# Fitting a nanobody to a cytochrome c surface, round by round

Just ahead of the target's haem-attachment motif sits a lysine, on a helix rich in positive charge. It offers a binder two things at once: a charge to pair with and a long side chain to pack against. The target is cytochrome c from Sulfitobacter, possibly one domain of it, and the binder is a nanobody. Every structure and outcome below is computed, with no experiment behind it.

Target sequence: MRGLACAAALAVGTTALAHSGVDDPVVMKRMVGMTDIAAHTKLLGRMAKGQDPFDAAAANAALDGIATEAARIPAQFSDRVLHPRSEALPVIWERFETFTARAEDLREIATEARGTVTEAPDLDRVMRRIGKSCSACHEAFRK

Starting nanobody sequence: QVQLQESGGGLVQPGGSLRLSCAASGTDLSLFETGWYRQAPGKERELVASIFFDDDTKYAESVEGRFTISRDNVKNTLYLQMNSLKPEDTAMYYCRDLFILSWGQGTQVTVSS

This is the structural model for those sequences.
Amino acid sequence: MRGLACAAALAVGTTALAHSGVDDPVVMKRMVGMTDIAAHTKLLGRMAKGQDPFDAAAANAALDGIATEAARIPAQFSDRVLHPRSEALPVIWERFETFTARAEDLREIATEARGTVTEAPDLDRVMRRIGKSCSACHEAFRK
Amino acid sequence: QVQLQESGGGLVQPGGSLRLSCAASGTDLSLFETGWYRQAPGKERELVASIFFDDDTKYAESVEGRFTISRDNVKNTLYLQMNSLKPEDTAMYYCRDLFILSWGQGTQVTVSS
Repeated sequence: MRGLACAAALAVGTTALAHSGVDDPVVMKRMVGMTDIAAHTKLLGRMAKGQDPFDAAAANAALDGIATEAARIPAQFSDRVLHPRSEALPVIWERFETFTARAEDLREIATEARGTVTEAPDLDRVMRRIGKSCSACHEAFRK
Repeated sequence: QVQLQESGGGLVQPGGSLRLSCAASGTDLSLFETGWYRQAPGKERELVASIFFDDDTKYAESVEGRFTISRDNVKNTLYLQMNSLKPEDTAMYYCRDLFILSWGQGTQVTVSS
């Protein structure tokens, strides 16, 4: 299967958009979106752990990226399309209102956090909230 | 390439203990949620325990108080200490990086009187 960040979400991704074996544009867009969220989250996590130098502007831009991509999730999943290489579960469409509420939760978390990150310790709280949100959604709607 | 290698399973008597390890490469287990799942014959795979970015932990009710998840960020290794084992804990145990969605090959734990 596909590289690190791309494989982590609903996607396989790589150097961005190389999602081997996915030929459906609807599924591709979903996987790219999740890959983008994963990349932003990884950037925040690396700064929080001291693996990269802290940069408040970069952190807040990553939060903007997460909020933007989270806002796109409901529309991206509006069509019931499954693919063997996607880890999305059919229950998404049986419980679509709940699914979209989870995406909105992530958007709200990222939006509320934007502008509040002025030093590295601020990222610990932000990463905890983002992580719990991702976990709640993935437990319900992903393989 | 992400690789997760579980070890430490085996056959133990009820009440015994085992420590499972999951060595990771190609991913950094410290950056997101990682956890242990298990699958008993004829059952669906279920979450056993997970550990979050900030080291907060979550346990299945059936194992709480008996199992302890931990992570060594220097060794990039996830652990599961299993105490007071019961026959109901018999299963194939898998580690998973919930960010990358990779599974290991699994390690068998068998608790038999």

That lysine is the target's Lys132. Residues are counted sequentially along each chain, not by an antibody scheme. In the starting model, the binder's Phe52 packs on Lys132 and its Asp56 forms a salt bridge with it. Nearby, Phe53 covers Ala48, Lys49 and Met127 of the target, and Asp54 pairs with the target's Arg128. CDR3 reaches the target's Glu87 through Arg96. Each round below changes the best design so far.

## 1. Gly26 and Phe52

What happens with asparagine in place of Gly26, in CDR1, and asparagine in place of Phe52, in CDR2?

Result: The pair is predicted to be harmful, and the best design so far stays as it is. Phe52 packs on the target's Lys132 and Ser135, while Gly26 only grazes Leu4. The variant has no reliable modelled placement, so its new contacts cannot be read. Asparagine is smaller and more polar than phenylalanine, so lost packing is a plausible cause, though the two changes are not separated.

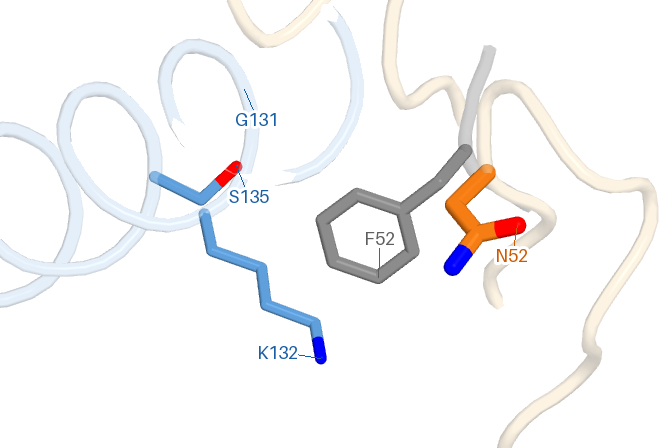
Close-up of asparagine in place of Phe52 near the target's Gly131, Lys132 and Ser135, with the old side chain gray, the new one orange and the target's residues blue. Dashes in these pictures mark polar contacts in a single prediction; the discussion ignores those that don't recur across predictions.

## 2. Leu31 and Asp56

Can CDR1 take phenylalanine in place of Leu31 while CDR2 takes proline in place of Asp56?

Result: This combination is predicted to bind more weakly and is not kept. Leu31 packs on the target's Gly45, Arg46 and Lys49, and Asp56 holds a salt bridge with Lys132. The model gives no trustworthy position for the replacements. Proline has no charge to offer Lys132, which probably costs something, but the bulkier residue at 31 may contribute too.

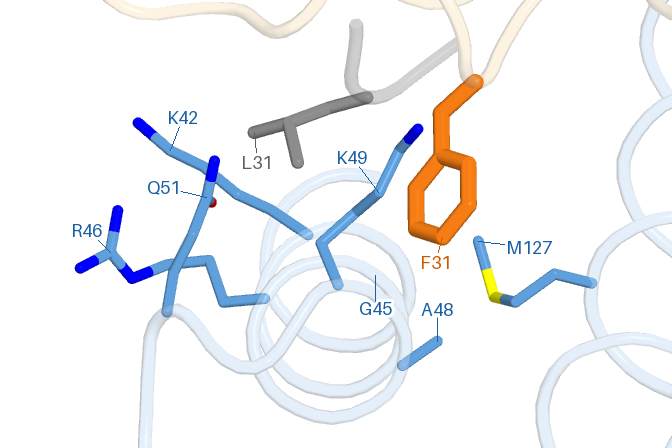
Close-up of phenylalanine in place of Leu31, with target residues including Gly45, Arg46 and Lys49.

## 3. Phe53 and Arg96

How does the design respond to asparagine in place of Phe53, in CDR2, together with lysine in place of Arg96, in CDR3?

Result: The double change is predicted to be deleterious, so it is dropped. Phe53 packs on the target's Ala48, Lys49 and Met127, and its backbone hydrogen-bonds to Lys49. Arg96 forms a salt bridge with Glu87 and a hydrogen bond to the backbone of Lys143, despite lying close to the like-charged Arg142. The variant's own contacts are too uncertain to use. Lysine keeps the positive charge, so the loss of a large aromatic surface at 53 is one likely contributor, not a proven one.

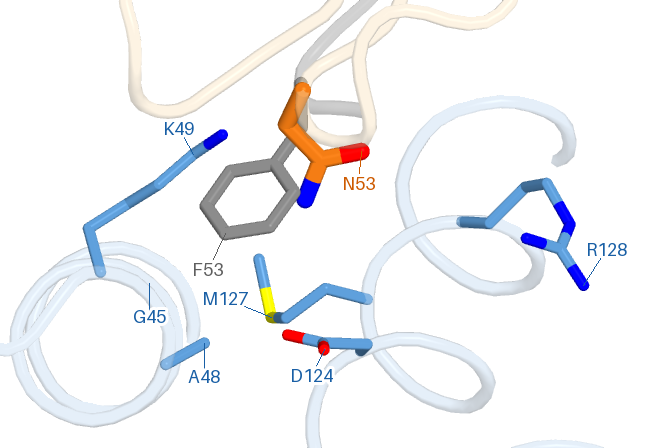
Close-up of asparagine in place of Phe53, with target residues including Ala48, Lys49 and Met127.

## 4. Asp54

Is a longer acid tolerated in CDR2, with glutamate in place of Asp54?

Result: No; the change is predicted to be harmful, and Asp54 remains. Asp54 packs on the target's Arg128 and forms a salt bridge with it. Glutamate carries the same charge, but no dependable pose shows where it goes. Since charge is unchanged, the extra length is the likelier problem.

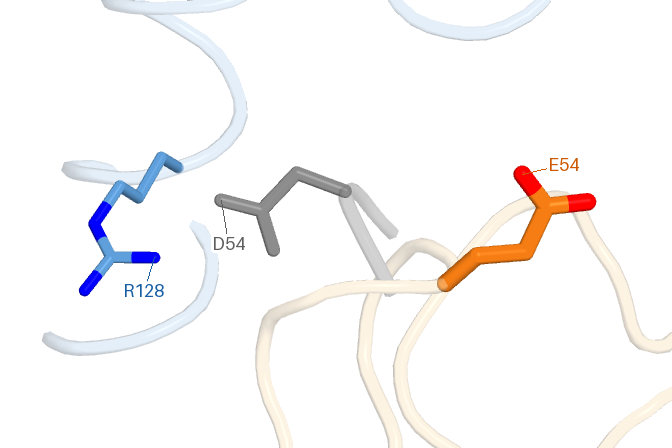
Close-up of glutamate in place of Asp54, laid onto the earlier design's pose, with the target's Arg128.

## 5. Ile100 and Leu101

What do two neighbouring CDR3 changes do: tyrosine in place of Ile100 and aspartate in place of Leu101?

Result: Together they are predicted to bind more weakly, and neither is carried forward. Ile100 has no steady contact with the target, while Leu101 packs on Arg142. An aspartate near an arginine might look attractive on charge alone, yet the variant's placement is unclear. The contacts do not explain the loss, nor show which change causes it.

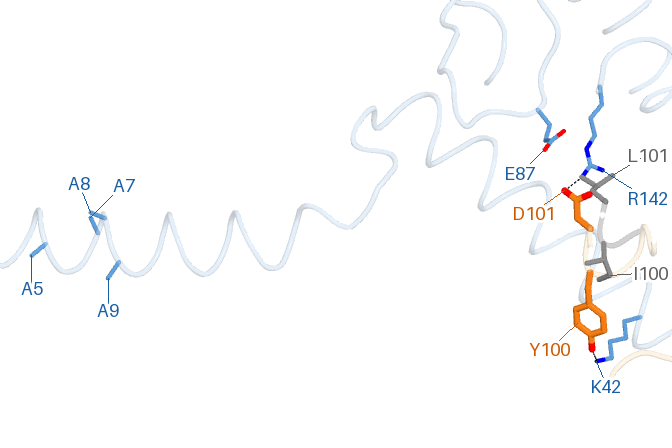
Close-up of tyrosine in place of Ile100 and aspartate in place of Leu101, with target residues including Lys42, Glu87 and Arg142.

## 6. Gly26 and Asp54

Does the interface accept valine in place of Gly26, in CDR1, alongside tyrosine in place of Asp54, in CDR2?

Result: The pair is predicted to be deleterious, leaving the best design so far unchanged. Gly26 has only a slight contact with the target's Leu4, whereas Asp54 both packs on and pairs with Arg128. No firm pose is available for the new residues. Tyrosine is much larger than aspartate, and tight space at 54 would fit this result, but valine at 26 is not ruled out.

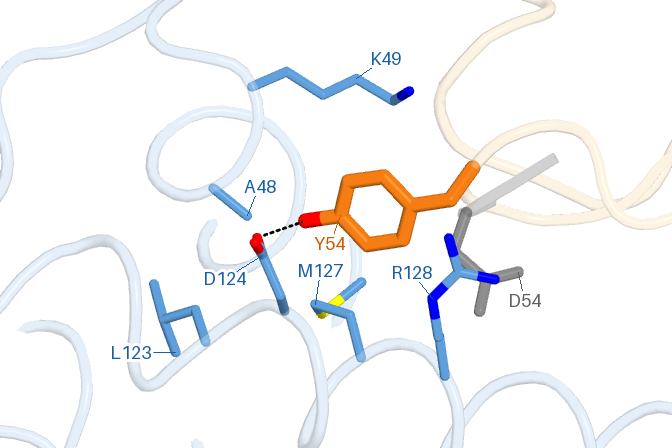
Close-up of tyrosine in place of Asp54, with target residues including Lys49, Met127 and Arg128.

## 7. Phe99

What does one added hydroxyl do in CDR3, with tyrosine in place of Phe99?

Result: The change is predicted to be beneficial, and it becomes part of the best design so far. Phe99 packs on the target's Ala38, Thr41 and Lys42. Tyr99 keeps Ala38 and Lys42, loses Thr41, and gains a side-chain hydrogen bond to the backbone of Ala38. Elsewhere, Leu101 no longer packs on Arg142. Tyrosine probably helps by keeping the aromatic ring while adding a polar group.

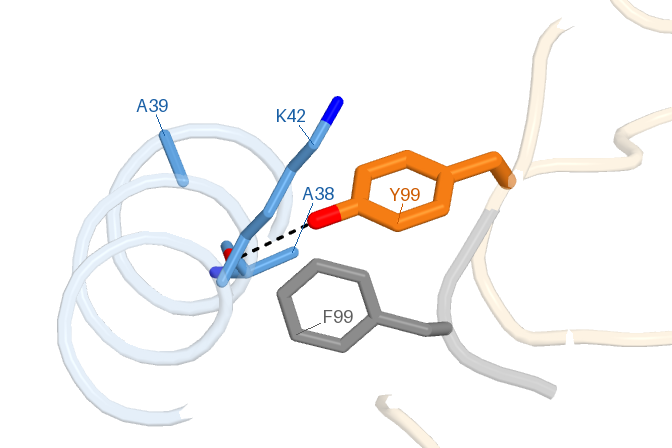
Close-up of tyrosine in place of Phe99, with the old binder laid onto the new pose and the target's Ala38, Ala39 and Lys42.

## 8. Phe52

How much rests on the ring at CDR2 position 52, if serine stands in place of Phe52?

Result: The change is predicted to be strongly harmful and is rejected. Phe52 now packs on the target's Gly131, Lys132 and Ser135. Serine's modelled position is not reliable, but its side chain is small and polar, so it cannot offer the same surface. With no other change present, the loss belongs to this substitution.

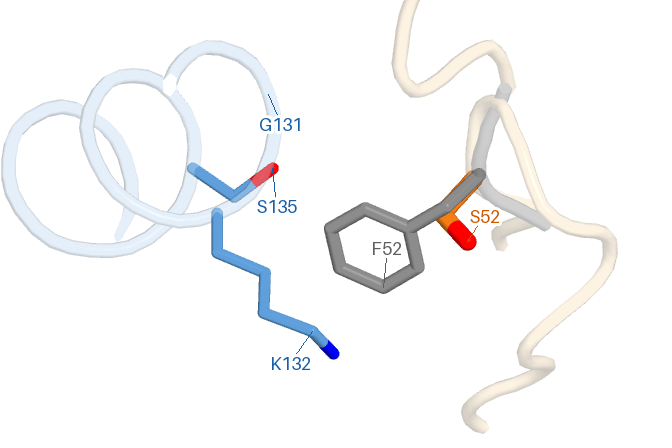
Close-up of serine in place of Phe52, with the target's Gly131, Lys132 and Ser135.

## 9. Phe53 and Arg96

Would leucine in place of Phe53, in CDR2, work with asparagine in place of Arg96, in CDR3?

Result: This pair is predicted to bind far more weakly, and both original residues stay. Phe53 packs on the target's Gly45, Ala48, Lys49 and Met127, with a backbone hydrogen bond to Lys49. Arg96 forms a salt bridge with Glu87. The replacements cannot be placed with confidence. Asparagine has no positive charge for Glu87, a probable cost, but the smaller, non-aromatic leucine may matter as well.

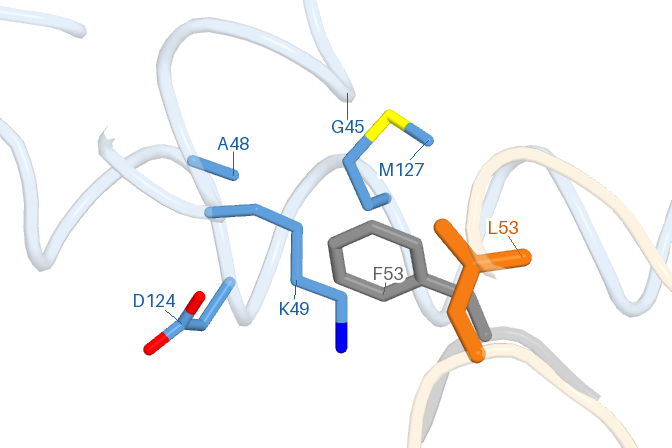
Close-up of leucine in place of Phe53, laid onto the earlier design's pose, with target residues including Ala48, Lys49 and Met127.

## 10. Leu98 and Leu101

Can CDR3 become more polar, with threonine in place of Leu98 and lysine in place of Leu101?

Result: The combination is predicted to be severely deleterious and goes no further. Leu98 lightly touches the target's His138 and Arg142, and Leu101 now packs on Ala18. Where the new side chains settle is unresolved. A charged lysine is a poor match for apolar Ala18, which may account for part of the loss, though threonine's share is unknown.

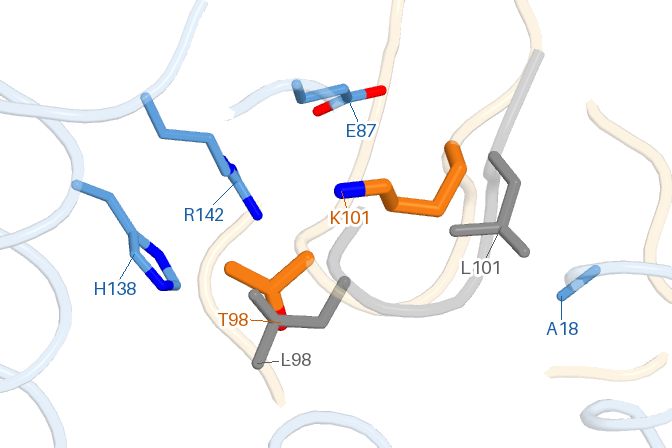
Close-up of threonine in place of Leu98 and lysine in place of Leu101, laid onto the earlier design's pose, with target residues including Ala18, His138 and Arg142.

## 11. Ser30 and Leu98

What follows from glutamate in place of Ser30, in CDR1, and glycine in place of Leu98, in CDR3?

Result: Together they are predicted to be helpful, and both are carried forward. Ser30 makes only slight contact with the target's Lys49 and Gln51; Glu30 packs on Lys49. Leu98 gives up its light touches on His138 and Arg142, and Gly98 has no steady contact. Leu31 gains packing on Lys49 and Leu101 on Arg142, while Tyr99 loses its hydrogen bond to Ala38. A negative charge beside Lys49 is a sensible reason for the gain, but the two changes are not tested apart.

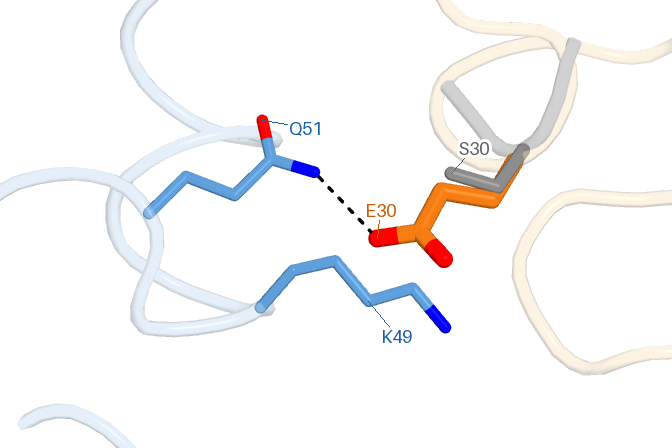
Close-up of glutamate in place of Ser30, with the target's Lys49 and Gln51.

## 12. Tyr99

Does the CDR3 hydroxyl still matter, now that its hydrogen bond is gone? Phenylalanine goes in place of Tyr99.

Result: The reversal is predicted to be harmful, so Tyr99 stays. Both residues pack on the target's Ala38 and Lys42, and these matching contacts do not explain the difference. The preference for tyrosine nevertheless agrees with the earlier test of the same pair.

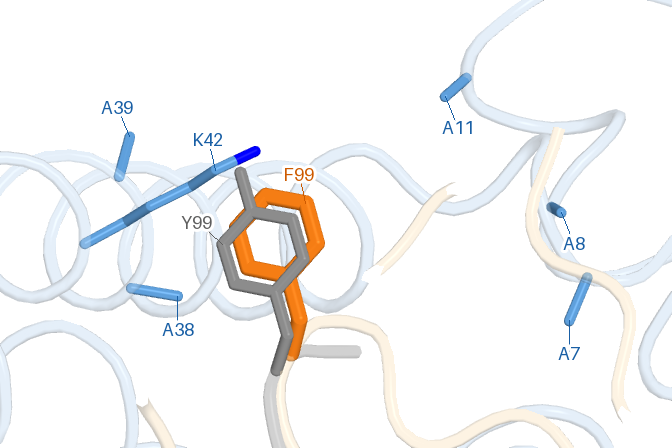
Close-up of phenylalanine in place of Tyr99, with target residues including Ala38, Ala39 and Lys42.

## 13. Ile100

What does a subtle reshaping of CDR3 do, with leucine in place of Ile100?

Result: It is predicted to be beneficial, and Leu100 joins the best design so far. Ile100 lightly touches the target's Thr14 and Arg142, while Leu100 makes no steady contact. The two side chains are equal in size and both apolar, differing only in branching. The contacts leave the gain unexplained.

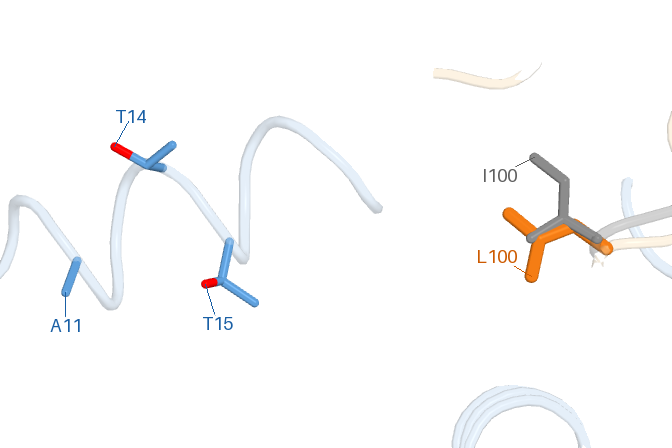
Close-up of leucine in place of Ile100, with the target's Ala11, Thr14 and Thr15.

## 14. Leu101

Is the side chain at CDR3 position 101 needed at all, if glycine stands in place of Leu101?

Result: Apparently not; the change is predicted to bind more tightly and is kept. Leu101 packs on the target's Arg142, whereas Gly101 only brushes Glu87. An apolar side chain against a charged arginine may be worth little, so losing it could be cheap, but the contacts do not show where the gain comes from.

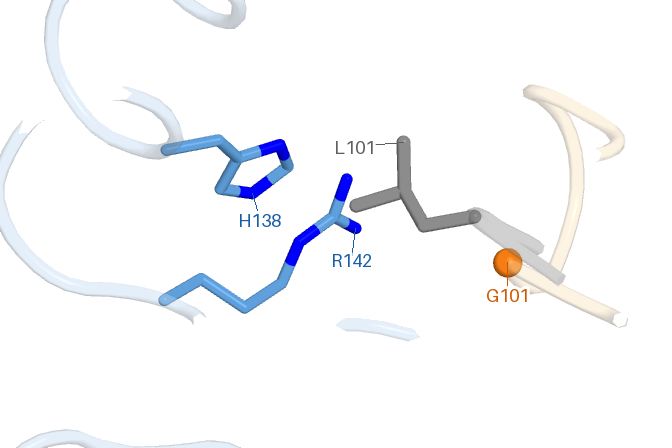
Close-up of glycine in place of Leu101, with the target's His138 and Arg142.

## 15. Asp28 and Phe32

Can CDR1 do without two of its contact residues, with leucine in place of Asp28 and glycine in place of Phe32?

Result: The pair is predicted to be strongly deleterious, and the best design so far is retained. Asp28 hydrogen-bonds to the target's Gln51, and Phe32 packs on Thr41 and Lys42. The variant's pose is too doubtful to interpret. Leucine's side chain cannot hydrogen-bond and glycine has no ring to pack, so either loss could contribute.

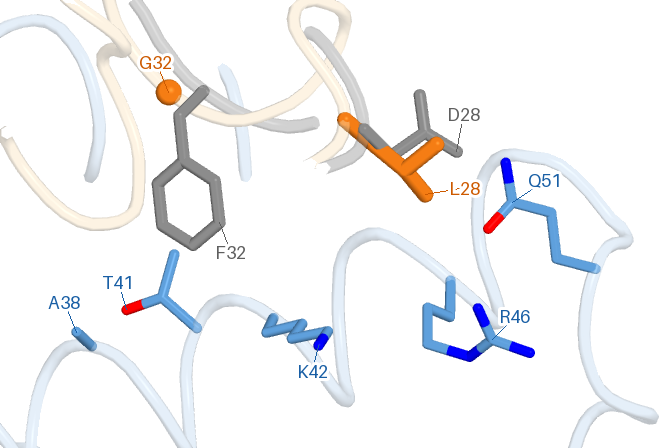
Close-up of leucine in place of Asp28 and glycine in place of Phe32, laid onto the earlier design's pose, with target residues including Thr41, Lys42 and Gln51.

## 16. Glu30 and Asp54

What if two acids trade lengths, with aspartate in place of Glu30, in CDR1, and glutamate in place of Asp54, in CDR2?

Result: The swap is predicted to bind far more weakly and is not adopted. Glu30 packs on the target's Lys49 and hydrogen-bonds to Gln51; Asp30 keeps the packing, gains a salt bridge with Lys49 and loses the hydrogen bond. Glu54 adds a salt bridge to the packing on Arg128 that Asp54 already has. But the whole pose shifts. Phe53 gains Arg128, while Asp28 loses Gln51, Leu31 loses Arg46 and Phe52 loses Lys132. The new charge pairs probably fail to repay those losses, and the two changes cannot be judged separately.

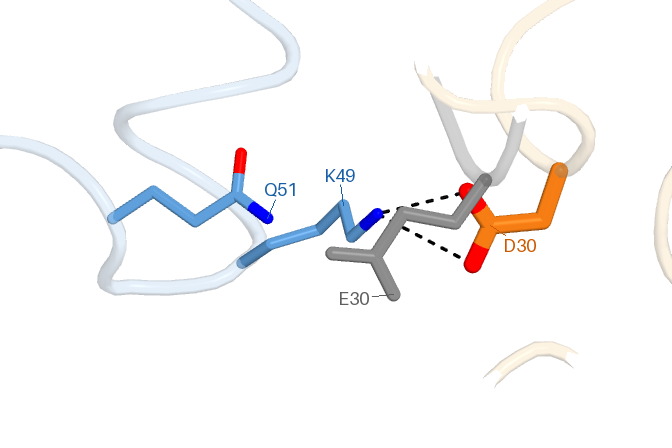
Close-up of aspartate in place of Glu30, with the target's Lys49 and Gln51.

## The design that stands

The overall best is the design from Round 14, carrying Glu30, Gly98, Tyr99, Leu100 and Gly101. It is predicted to bind far more tightly than the starting nanobody.

Final nanobody sequence: QVQLQESGGGLVQPGGSLRLSCAASGTDLELFETGWYRQAPGKERELVASIFFDDDTKYAESVEGRFTISRDNVKNTLYLQMNSLKPEDTAMYYCRDGYLGSWGQGTQVTVSS

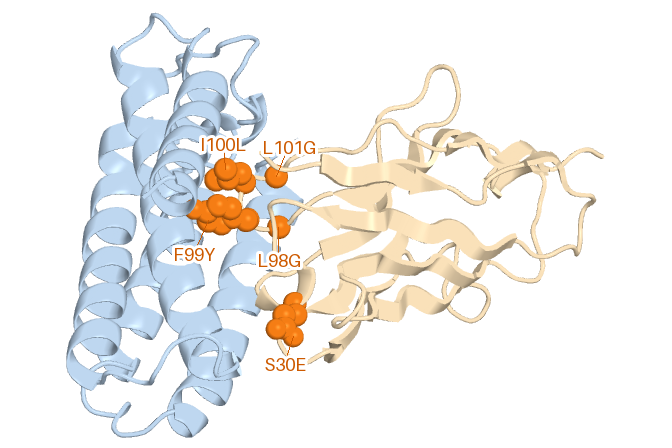
The whole final complex, with the target pale blue, the binder pale orange and the side chains that differ from the start shown as orange spheres.

## What this target wants from a binder

The predictions favor an aromatic face flanked by well-placed charges. Phe52 is the clearest case: serine alone is very costly there, and asparagine also loses in a pair. Phe53 and Phe32 look similar, though their replacements were tested only alongside other changes.

At 54, a short acid suits the target's Arg128; glutamate loses even alone, so matching charge is not enough. Asp56 facing Lys132 and Arg96 facing Glu87 appear worth keeping, with the same doubt about paired changes. Glu33 and Lys58, which contact Ser135 and Glu139, remain untested.

In CDR1, the predictions favor Glu30 near Lys49, with Asp28 and Leu31 kept beside it, though no test isolates any of the three. In CDR3, they favor tyrosine at 99, leucine at 100 and glycine at 101, each supported by a single change. Glycine at 98 is less certain, since it arrived with Glu30.

Avoid small or polar residues in place of the CDR2 aromatics, extra length at 54, and charged residues at 101, where both attempts lost in pairs. Above all, do not judge a change by its new contacts alone: a gained salt bridge can accompany a worse predicted interface, and a lost contact a better one.